Researcher: The target is bS20, a protein of the bacterial small ribosomal subunit, and the site is a mostly helical surface in its C-terminal half.

Target sequence: MANIKQQKKRIRLAEKQRLRNRHAKSSIKTLFKRLEAQVADGQTDEAARTATFLTSRIDKAAAKGVLHKNNAAHKKSRVAHTLARLSA

Starting nanobody, numbered sequentially along the chain: EVQLVESGGGVVQPGGSLRLSCAASGFAFSSNYMYWYRQAAGIERELIASISASGGTEYVDSVKGRFTISRDNSENTMYLQMNSLRAEDTGLYYCASVILGRIGGLYQYYNYWGQGTLVTVSS

Predicted starting complex, target first:
């Protein structure tokens, strides 16, 4: 069984991880909104750069357990679909 | 290597039907949107239908109610059922996807196209 000292450490680490998870999810949401706006405005170069950055953030979130791998795959598919509107 | 191979094109009378297939390999087919495009002579390539990884579909107005896009993720194959064909449906039909790649450690999304299958609607 963990002693009181180990329990306090675990609580502090869990709180830090919770805050990091919230920031990661918020950043991904903001980047999707930016990507969608750039595509709607026909900003091809900007959209490509945003999509690249957003994909990296999604993969990092999955690697850290912030996102389940299936959720990360669906989000990357949505990035691809958003970009496809530029080619339509 | 990503490969998209269309088949099922041919010559059909107006009002007839055809079923196109697209065999896909070299990427995670079940995780990606898939598309059908067509190109008539002298006209730019036109998106006509899309299908999401989960089976959600969208169509352009000119084919709604006549064309049905579908997919079989266990066979890595997408289909286009074309009914009530018209002369203006004549053209080269492409399957396509936008697929995530990695070059030099950087993520990039690439458009991939098959070689196309010819559909001719003539009386």
């Amino acid at each position: 069984m963990a002693n009181i000292k180990q329990q306090k450490k675990r609580i502090r680490l869990a709180e830090k991880q919770r805050l990091r998870n919230r920031h990661a999810k918020s950043s991904i949401k903001t980047l999707f909104k930016r990507l969608e706006a750039q595509v709607a405005d026909g900003q091809t170069d900007e959209a490509a750069r945003t999509a690249t950055f957003l994909t990296s953030r999604i993969d990092k979130a999955a690697a850290k357990g912030v996102l389940h791998k299936n959720n990360a795959a669906h989000k990357k598919s949505r990035v691809a679909h958003t970009l496809a509107r530029l080619s339509a | 290597e990503v490969q998209l191979v269309e088949s099922g094109g041919g010559v059909v009378q107006p009002g007839g039907s055809l079923r196109l297939s697209c065999a896909a390999s070299g990427f995670a087919f079940s995780s990606n949107y898939m598309y059908w495009y067509r190109q008539a002579a002298g006209i730019e390539r036109e998106l006509i239908a899309s299908i999401s990884a989960s089976g959600g579909t969208e169509y352009v107005d000119s084919v709604k109610g006549r064309f049905t896009i579908s997919r079989d993720n266990s066979e890595n194959t997408m289909y286009l059922q074309m009914n009530s064909l018209r002369a203006e449906d004549t053209g080269l039909y492409y399957c396509a996807s936008v697929i995530l790649g990695r070059i030099g450690g950087l993520y990039q999304y690439y458009n991939y196209w098959g070689q196309g299958t010819l559909v001719t609607v003539s009386s």

How do they meet?

Modeller: The nanobody's CDR1 lies by the target's Ser77, His81 and Ala84, while CDR3 spans the helical stretches around the target's Thr55 and Ala80. All structures and binding effects here are inferred by computation, not measured.

Researcher: What about changing leucine 100 and tyrosine 109 to phenylalanine? Leu100 rests on the target's Thr55. Tyr109 contacts the target's Ala51, Val79, Ala80 and Leu83, and hydrogen-bonds to Thr55 and the Lys76 backbone.

Modeller: This candidate ranks worse than the start and has no reliable pose. The missing hydroxyl may matter, but the substitutions cannot be separated here.

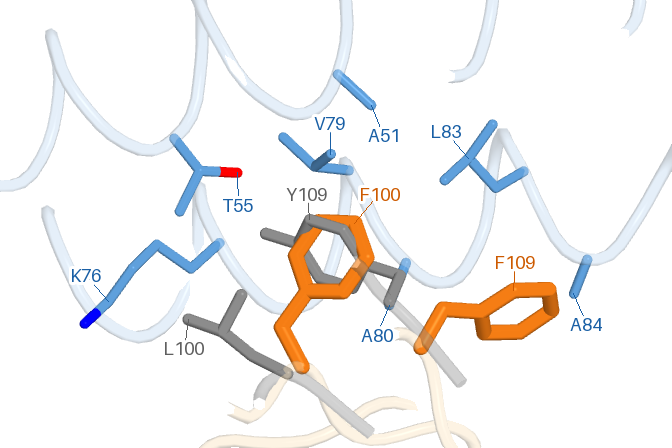
Phenylalanine substitutions at 100 and 109 near target Thr55 and Leu83, with old side chains gray, new ones orange and target residues blue. Throughout, dashed lines are the polar contacts of just the one model drawn; some don't hold up in repeat predictions, and the text doesn't count them.

Researcher: And leucine 100 to alanine, beside the target's Thr55?

Modeller: It is inferior by the score. Its placement is uncertain, but alanine is probably too short to preserve the packing.

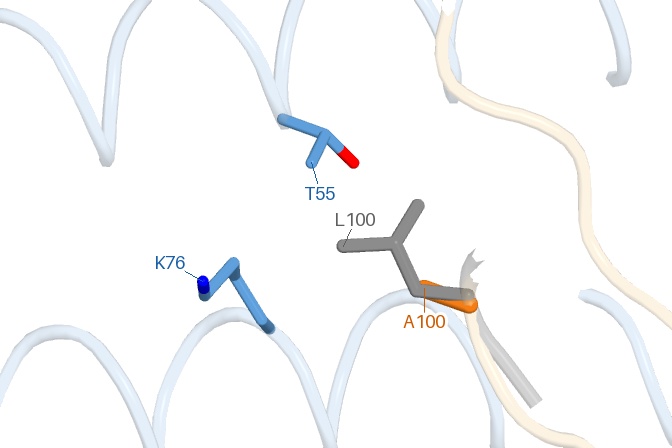
Leucine 100 to alanine, with target Thr55 and Lys76.

Researcher: Tyrosine 107 to arginine? Tyr107 lies against the target's Thr52, Thr55 and Ser56, hydrogen-bonding to Asp59 and, through its own backbone, Thr52.

Modeller: That is expected to reduce affinity, and no dependable pose emerges. Arginine could pair with aspartate, but apparently cannot replace the ring's packing.

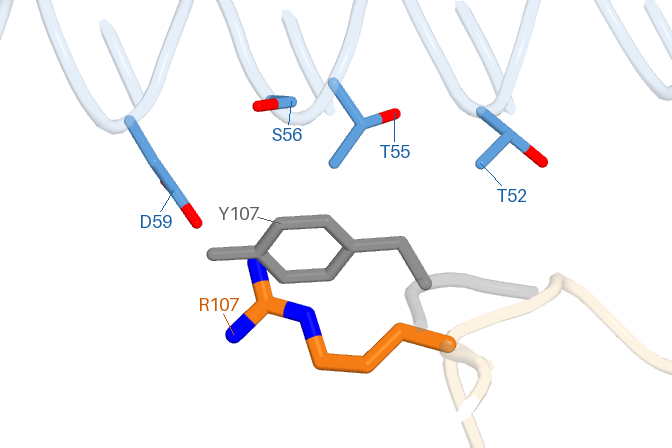
Tyrosine 107 to arginine, overlaid on the earlier pose with target Thr52 and Asp59.

Researcher: Tyrosine 109 to glutamate, where the ring meets the target's Val79 and Leu83?

Modeller: It ranks far worse and cannot be placed reliably. Burying a charge on that nonpolar patch is probably costly.

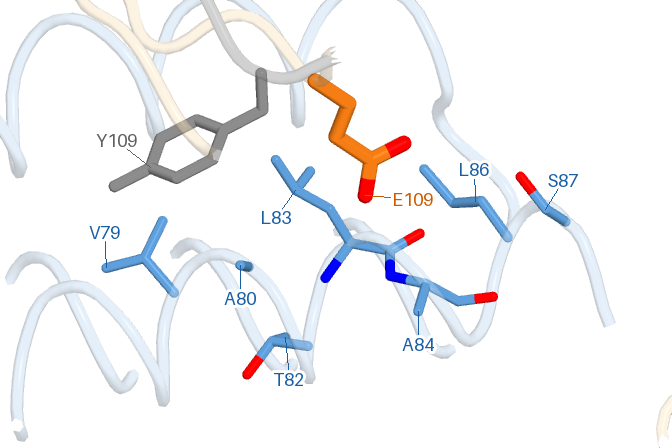
Tyrosine 109 to glutamate, overlaid on the earlier pose with target Val79 and Leu83.

Researcher: Glutamine 108 to asparagine? Gln108 has no consistent target contact.

Modeller: This ranks better and becomes the working design. Asn108 only grazes the target's Leu83, which hardly explains the gain.

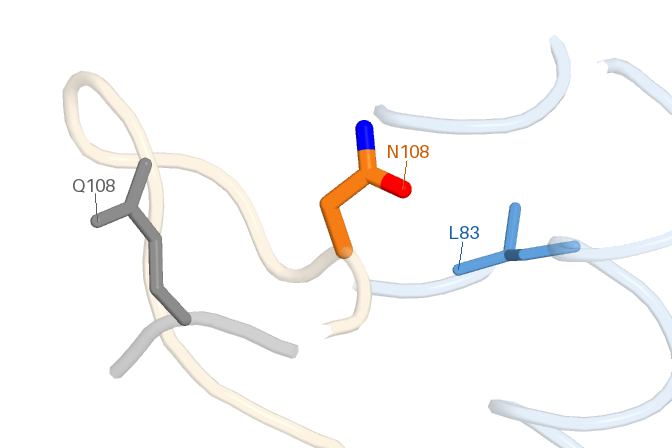
Glutamine 108 to asparagine in the new pose, with target Leu83.

Researcher: Valine 98 to tryptophan? In the starting model, Val98 sits against the target's Ala80 and Ala84.

Modeller: The candidate is far inferior by the score, with no trustworthy pose. Tryptophan may be too bulky with the surrounding residues as they are.

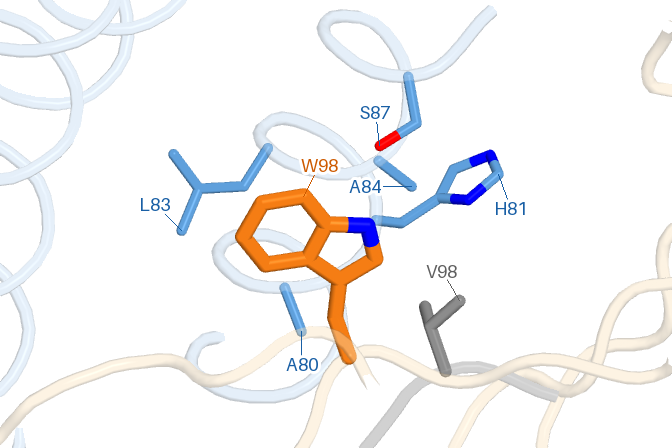
Valine 98 to tryptophan, with target Ala80 and Ala84.

Researcher: Tyrosine 33 to serine? Tyr33 now contacts the target's Ser77, Arg78 and His81, and its backbone hydrogen-bonds to Ser77.

Modeller: A much weaker binder is expected. The pose is unresolved, but serine probably removes packing that this arrangement relies on.

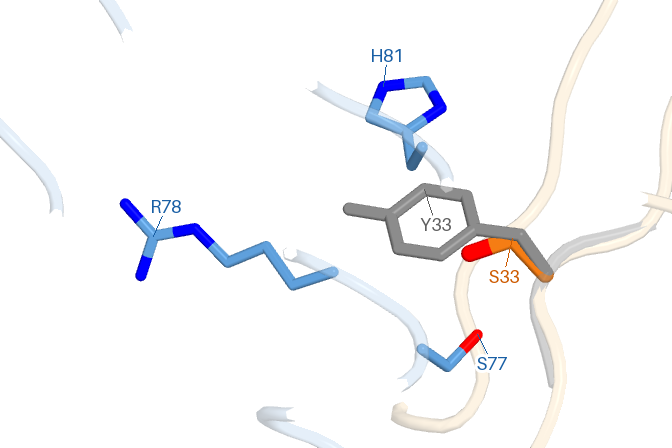
Tyrosine 33 to serine, overlaid on the earlier pose with target Ser77, Arg78 and His81.

Researcher: How does leucine 100 to alanine fare now, with Leu100 touching the target's Thr55, Lys76, Val79 and Ala80?

Modeller: It ranks far worse and finds no convincing placement. Shortening this more engaged leucine plausibly leaves a larger gap.

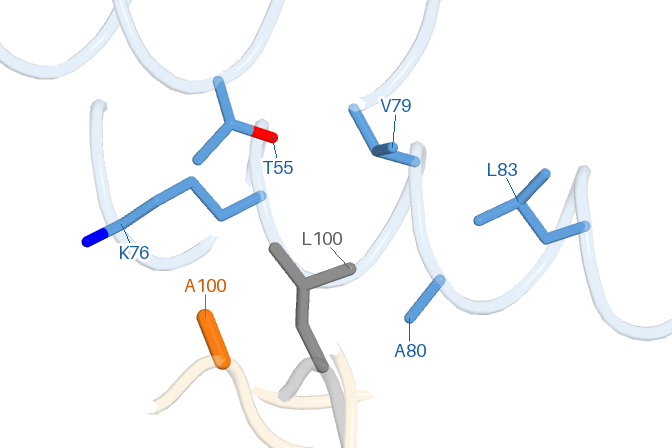
Leucine 100 to alanine, with target Thr55, Lys76, Val79 and Ala80.

Researcher: Leucine 106 to arginine? Leu106 leans on the target's Ala48 and Thr52.

Modeller: This is expected to enhance affinity, so Arg106 joins Asn108 in the working design. Arginine makes no lasting contact, but framework Tyr37 and Leu47 now reach the target's Ser87 and Ala88, respectively. The benefit may be indirect.

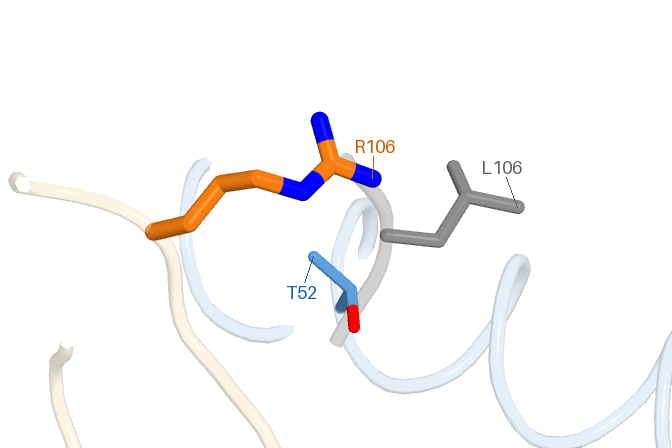
Leucine 106 to arginine in the new pose, with target Thr52.

Researcher: And valine 98 to tryptophan in this background? Val98 still meets the target's Ala80 and Ala84.

Modeller: It ranks worse. The pose shifts, with Trp98 contacting the target's Leu83 and Leu86 and hydrogen-bonding to the Leu83 backbone. Binder Tyr35 loses target His81, and binder Leu47 loses target Ala88, perhaps outweighing the gains.

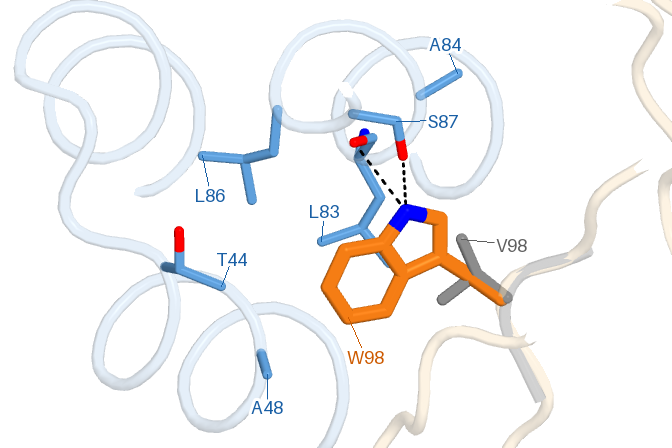
Valine 98 to tryptophan in the new pose, with target Leu83 and Leu86.

Researcher: Tyrosine 33 to lysine? The ring currently rests on the target's Ser77 and His81.

Modeller: It ranks about the same and is not kept. Lys33 forms a backbone-to-backbone hydrogen bond with the target's Ser87 in a different pose, so lysine probably isn't doing tyrosine's job.

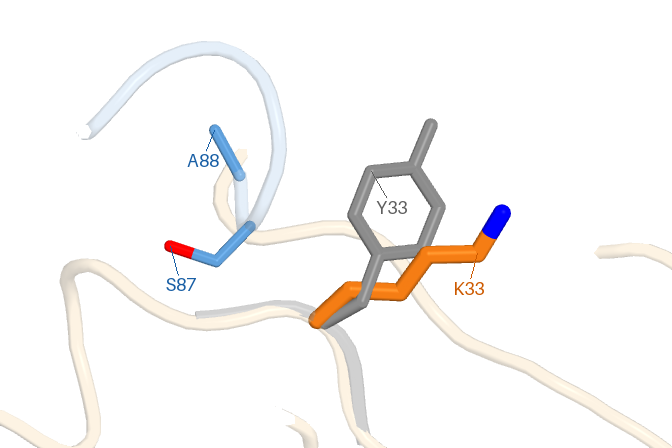
Tyrosine 33 to lysine in the new pose, with target Ser87 and Ala88.

Researcher: Tyrosine 33 to serine, from those same contacts?

Modeller: That is expected to reduce affinity greatly. No reliable pose appears, probably because nothing compensates for the missing ring.

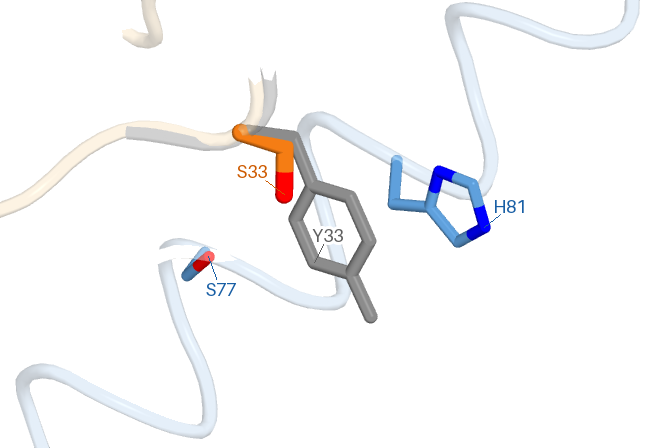
Tyrosine 33 to serine, overlaid on the earlier pose with target Ser77 and His81.

Researcher: Serine 31 to arginine? Ser31 just brushes the target's Ser77.

Modeller: The ranking is essentially unchanged, so serine stays. Arg31 skims the target's Ala73 and Ser77. Target Ser87 gains a hydrogen bond from binder Asn111 but loses binder Tyr37, possibly an even trade.

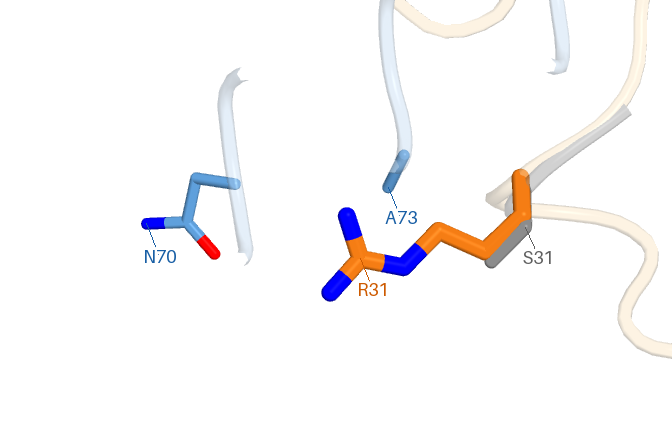
Serine 31 to arginine, with target Asn70 and Ala73.

Researcher: What about tyrosine 33 to serine together with valine 98 to tryptophan? Tyr33 touches the target's Ser77 and His81, and Val98 its Ala80 and Ala84.

Modeller: The pair is superior by the score and enters the working design, although each alone ranks worse. In a shifted pose, Trp98 lies against the target's Thr44, Leu83 and Leu86 and hydrogen-bonds to the Leu83 backbone, while Ser33 scarcely reaches the target. Binder Tyr35 trades its hydrogen bond to the target's His81 side chain for bonds to the Ala80 and His81 backbones. The small serine may let the nanobody settle where tryptophan fits.

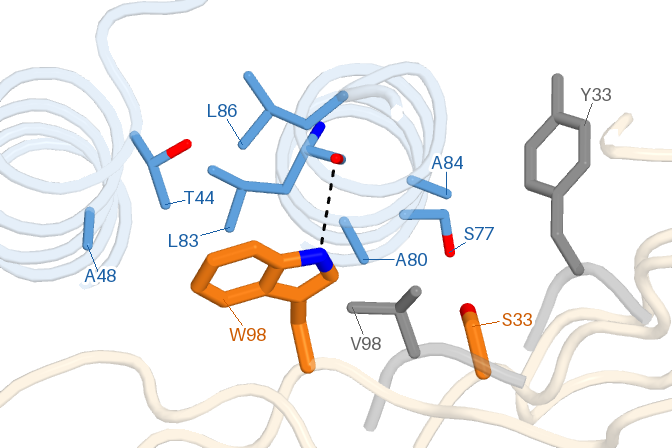
Tyrosine 33 to serine and valine 98 to tryptophan, with target Thr44, Ser77, Leu83 and Leu86.

Researcher: Asparagine 108 to isoleucine? Asn108 now contacts the target's Ala48 and hydrogen-bonds to its Thr52.

Modeller: This ranks far worse, without a dependable pose. Isoleucine's side chain cannot hydrogen-bond, and its branching may fit poorly.

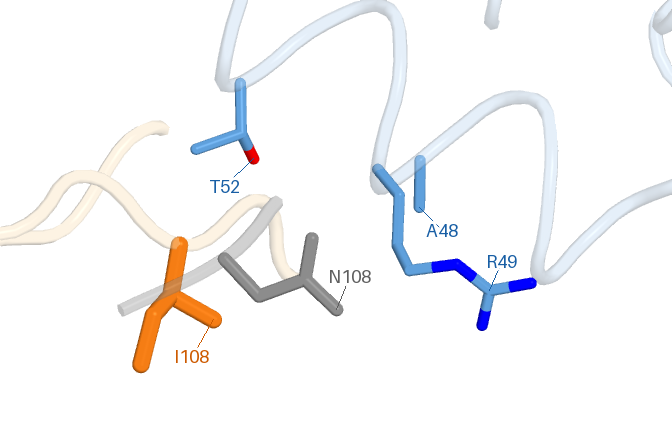
Asparagine 108 to isoleucine, with target Ala48, Arg49 and Thr52.

Researcher: Glutamate 58 to alanine with tyrosine 109 to aspartate? Glu58, in CDR2, hydrogen-bonds to the target's His81. Tyr109 covers the target's Ala48, Ala51, Thr52, Val79 and Leu83, and hydrogen-bonds to Thr55 and Thr52.

Modeller: The candidate is expected to be a far weaker binder, and its placement is uncertain. The lost histidine bond and a charge on the nonpolar patch could both contribute.

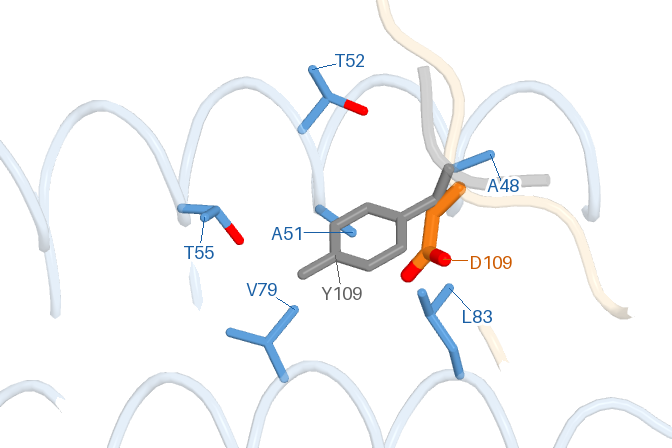
Tyrosine 109 to aspartate, overlaid on the earlier pose with target Thr55, Val79 and Leu83.

Researcher: Tyrosine 109 to phenylalanine alone, from those same contacts?

Modeller: It is inferior by the score. Phe109 keeps the packing and its backbone bond to the target's Thr52, but loses the bond to Thr55. That suggests the hydroxyl itself contributes.

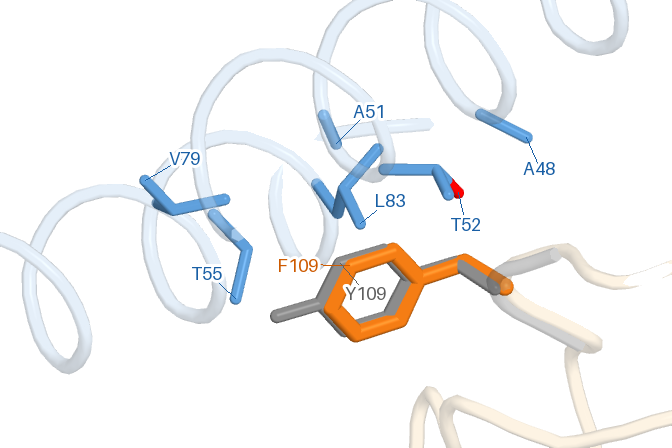
Tyrosine 109 to phenylalanine, with target Thr52, Thr55 and Val79.

Researcher: Tyrosine 35 to arginine? Tyr35 rests on the target's His81 and Ala84 and bonds to its Ala80 and His81 backbones.

Modeller: A large reduction in affinity is expected. Arg35 retains only target Ala84, which binder Leu47 no longer touches. A flexible, charged chain probably cannot reproduce the ring's fit.

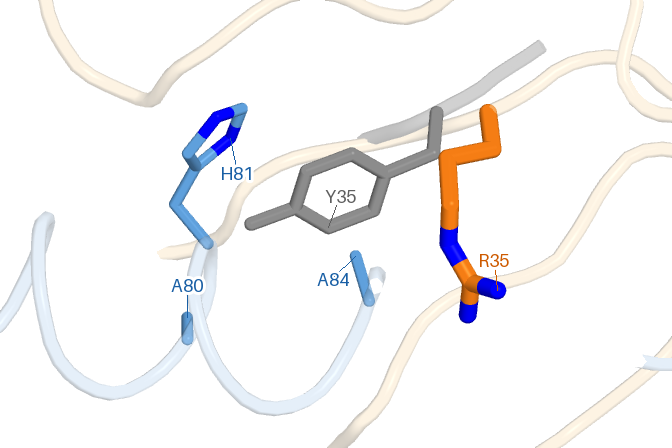
Tyrosine 35 to arginine, with target Ala80, His81 and Ala84.

Researcher: Glutamate 58 to phenylalanine with asparagine 108 to threonine? The old residues hydrogen-bond to the target's His81 and Thr52, respectively.

Modeller: Together they rank far worse. Phe58 lies against target His81, while Thr108 only grazes target Ala48, Arg49 and Thr52. Binder Tyr35 also loses target His81, and binder Leu47 loses target Ala84. Lost hydrogen bonds are a likely cause, though neither substitution is isolated.

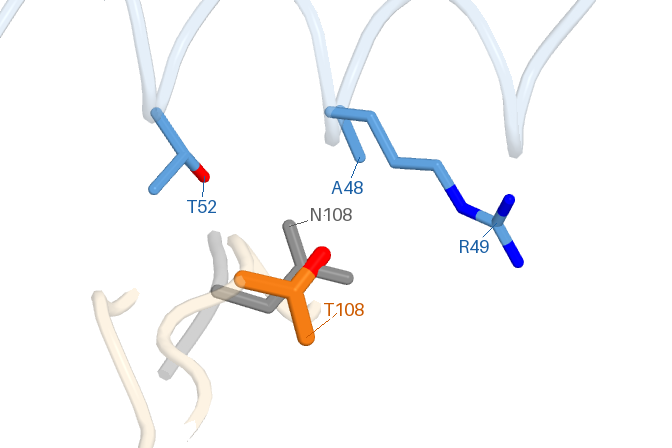
Asparagine 108 to threonine, with target Ala48, Arg49 and Thr52.

Researcher: Which design is best overall?

Modeller: The one carrying Ser33, Trp98, Arg106 and Asn108. It ranks far better than the start, and its interface is confidently predicted.

Its sequence: EVQLVESGGGVVQPGGSLRLSCAASGFAFSSNSMYWYRQAAGIERELIASISASGGTEYVDSVKGRFTISRDNSENTMYLQMNSLRAEDTGLYYCASWILGRIGGRYNYYNYWGQGTLVTVSS

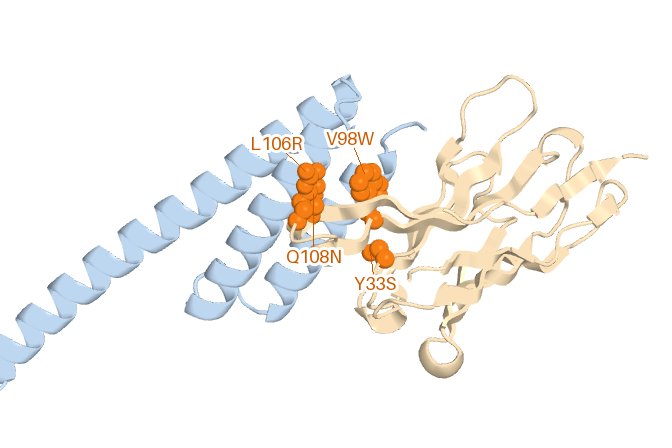
The final complex, with the target pale blue, the binder pale orange and the substituted side chains as orange spheres.

Researcher: What does this target want from a binder?

Modeller: The predictions favor aromatic side chains that both pack and hydrogen-bond: Tyr109 between the target's Thr55 and Leu83, Tyr35 at its His81 and Ala84, and Trp98 at its Leu83 and Leu86, provided the small Ser33 accompanies it. Around these, they favor leucine's bulk at binder position 100 and polar partners for the target's Thr52 and His81, namely Asn108 and, less certainly, Glu58. Arg106 seems to help indirectly, while framework Tyr37, Arg45 and Leu47 meet the target's C-terminal end.

They disfavor acidic residues or a missing hydroxyl at binder position 109, arginine at 35 or 107, alanine at 100, isoleucine at 108, and either Ser33 or Trp98 without the other.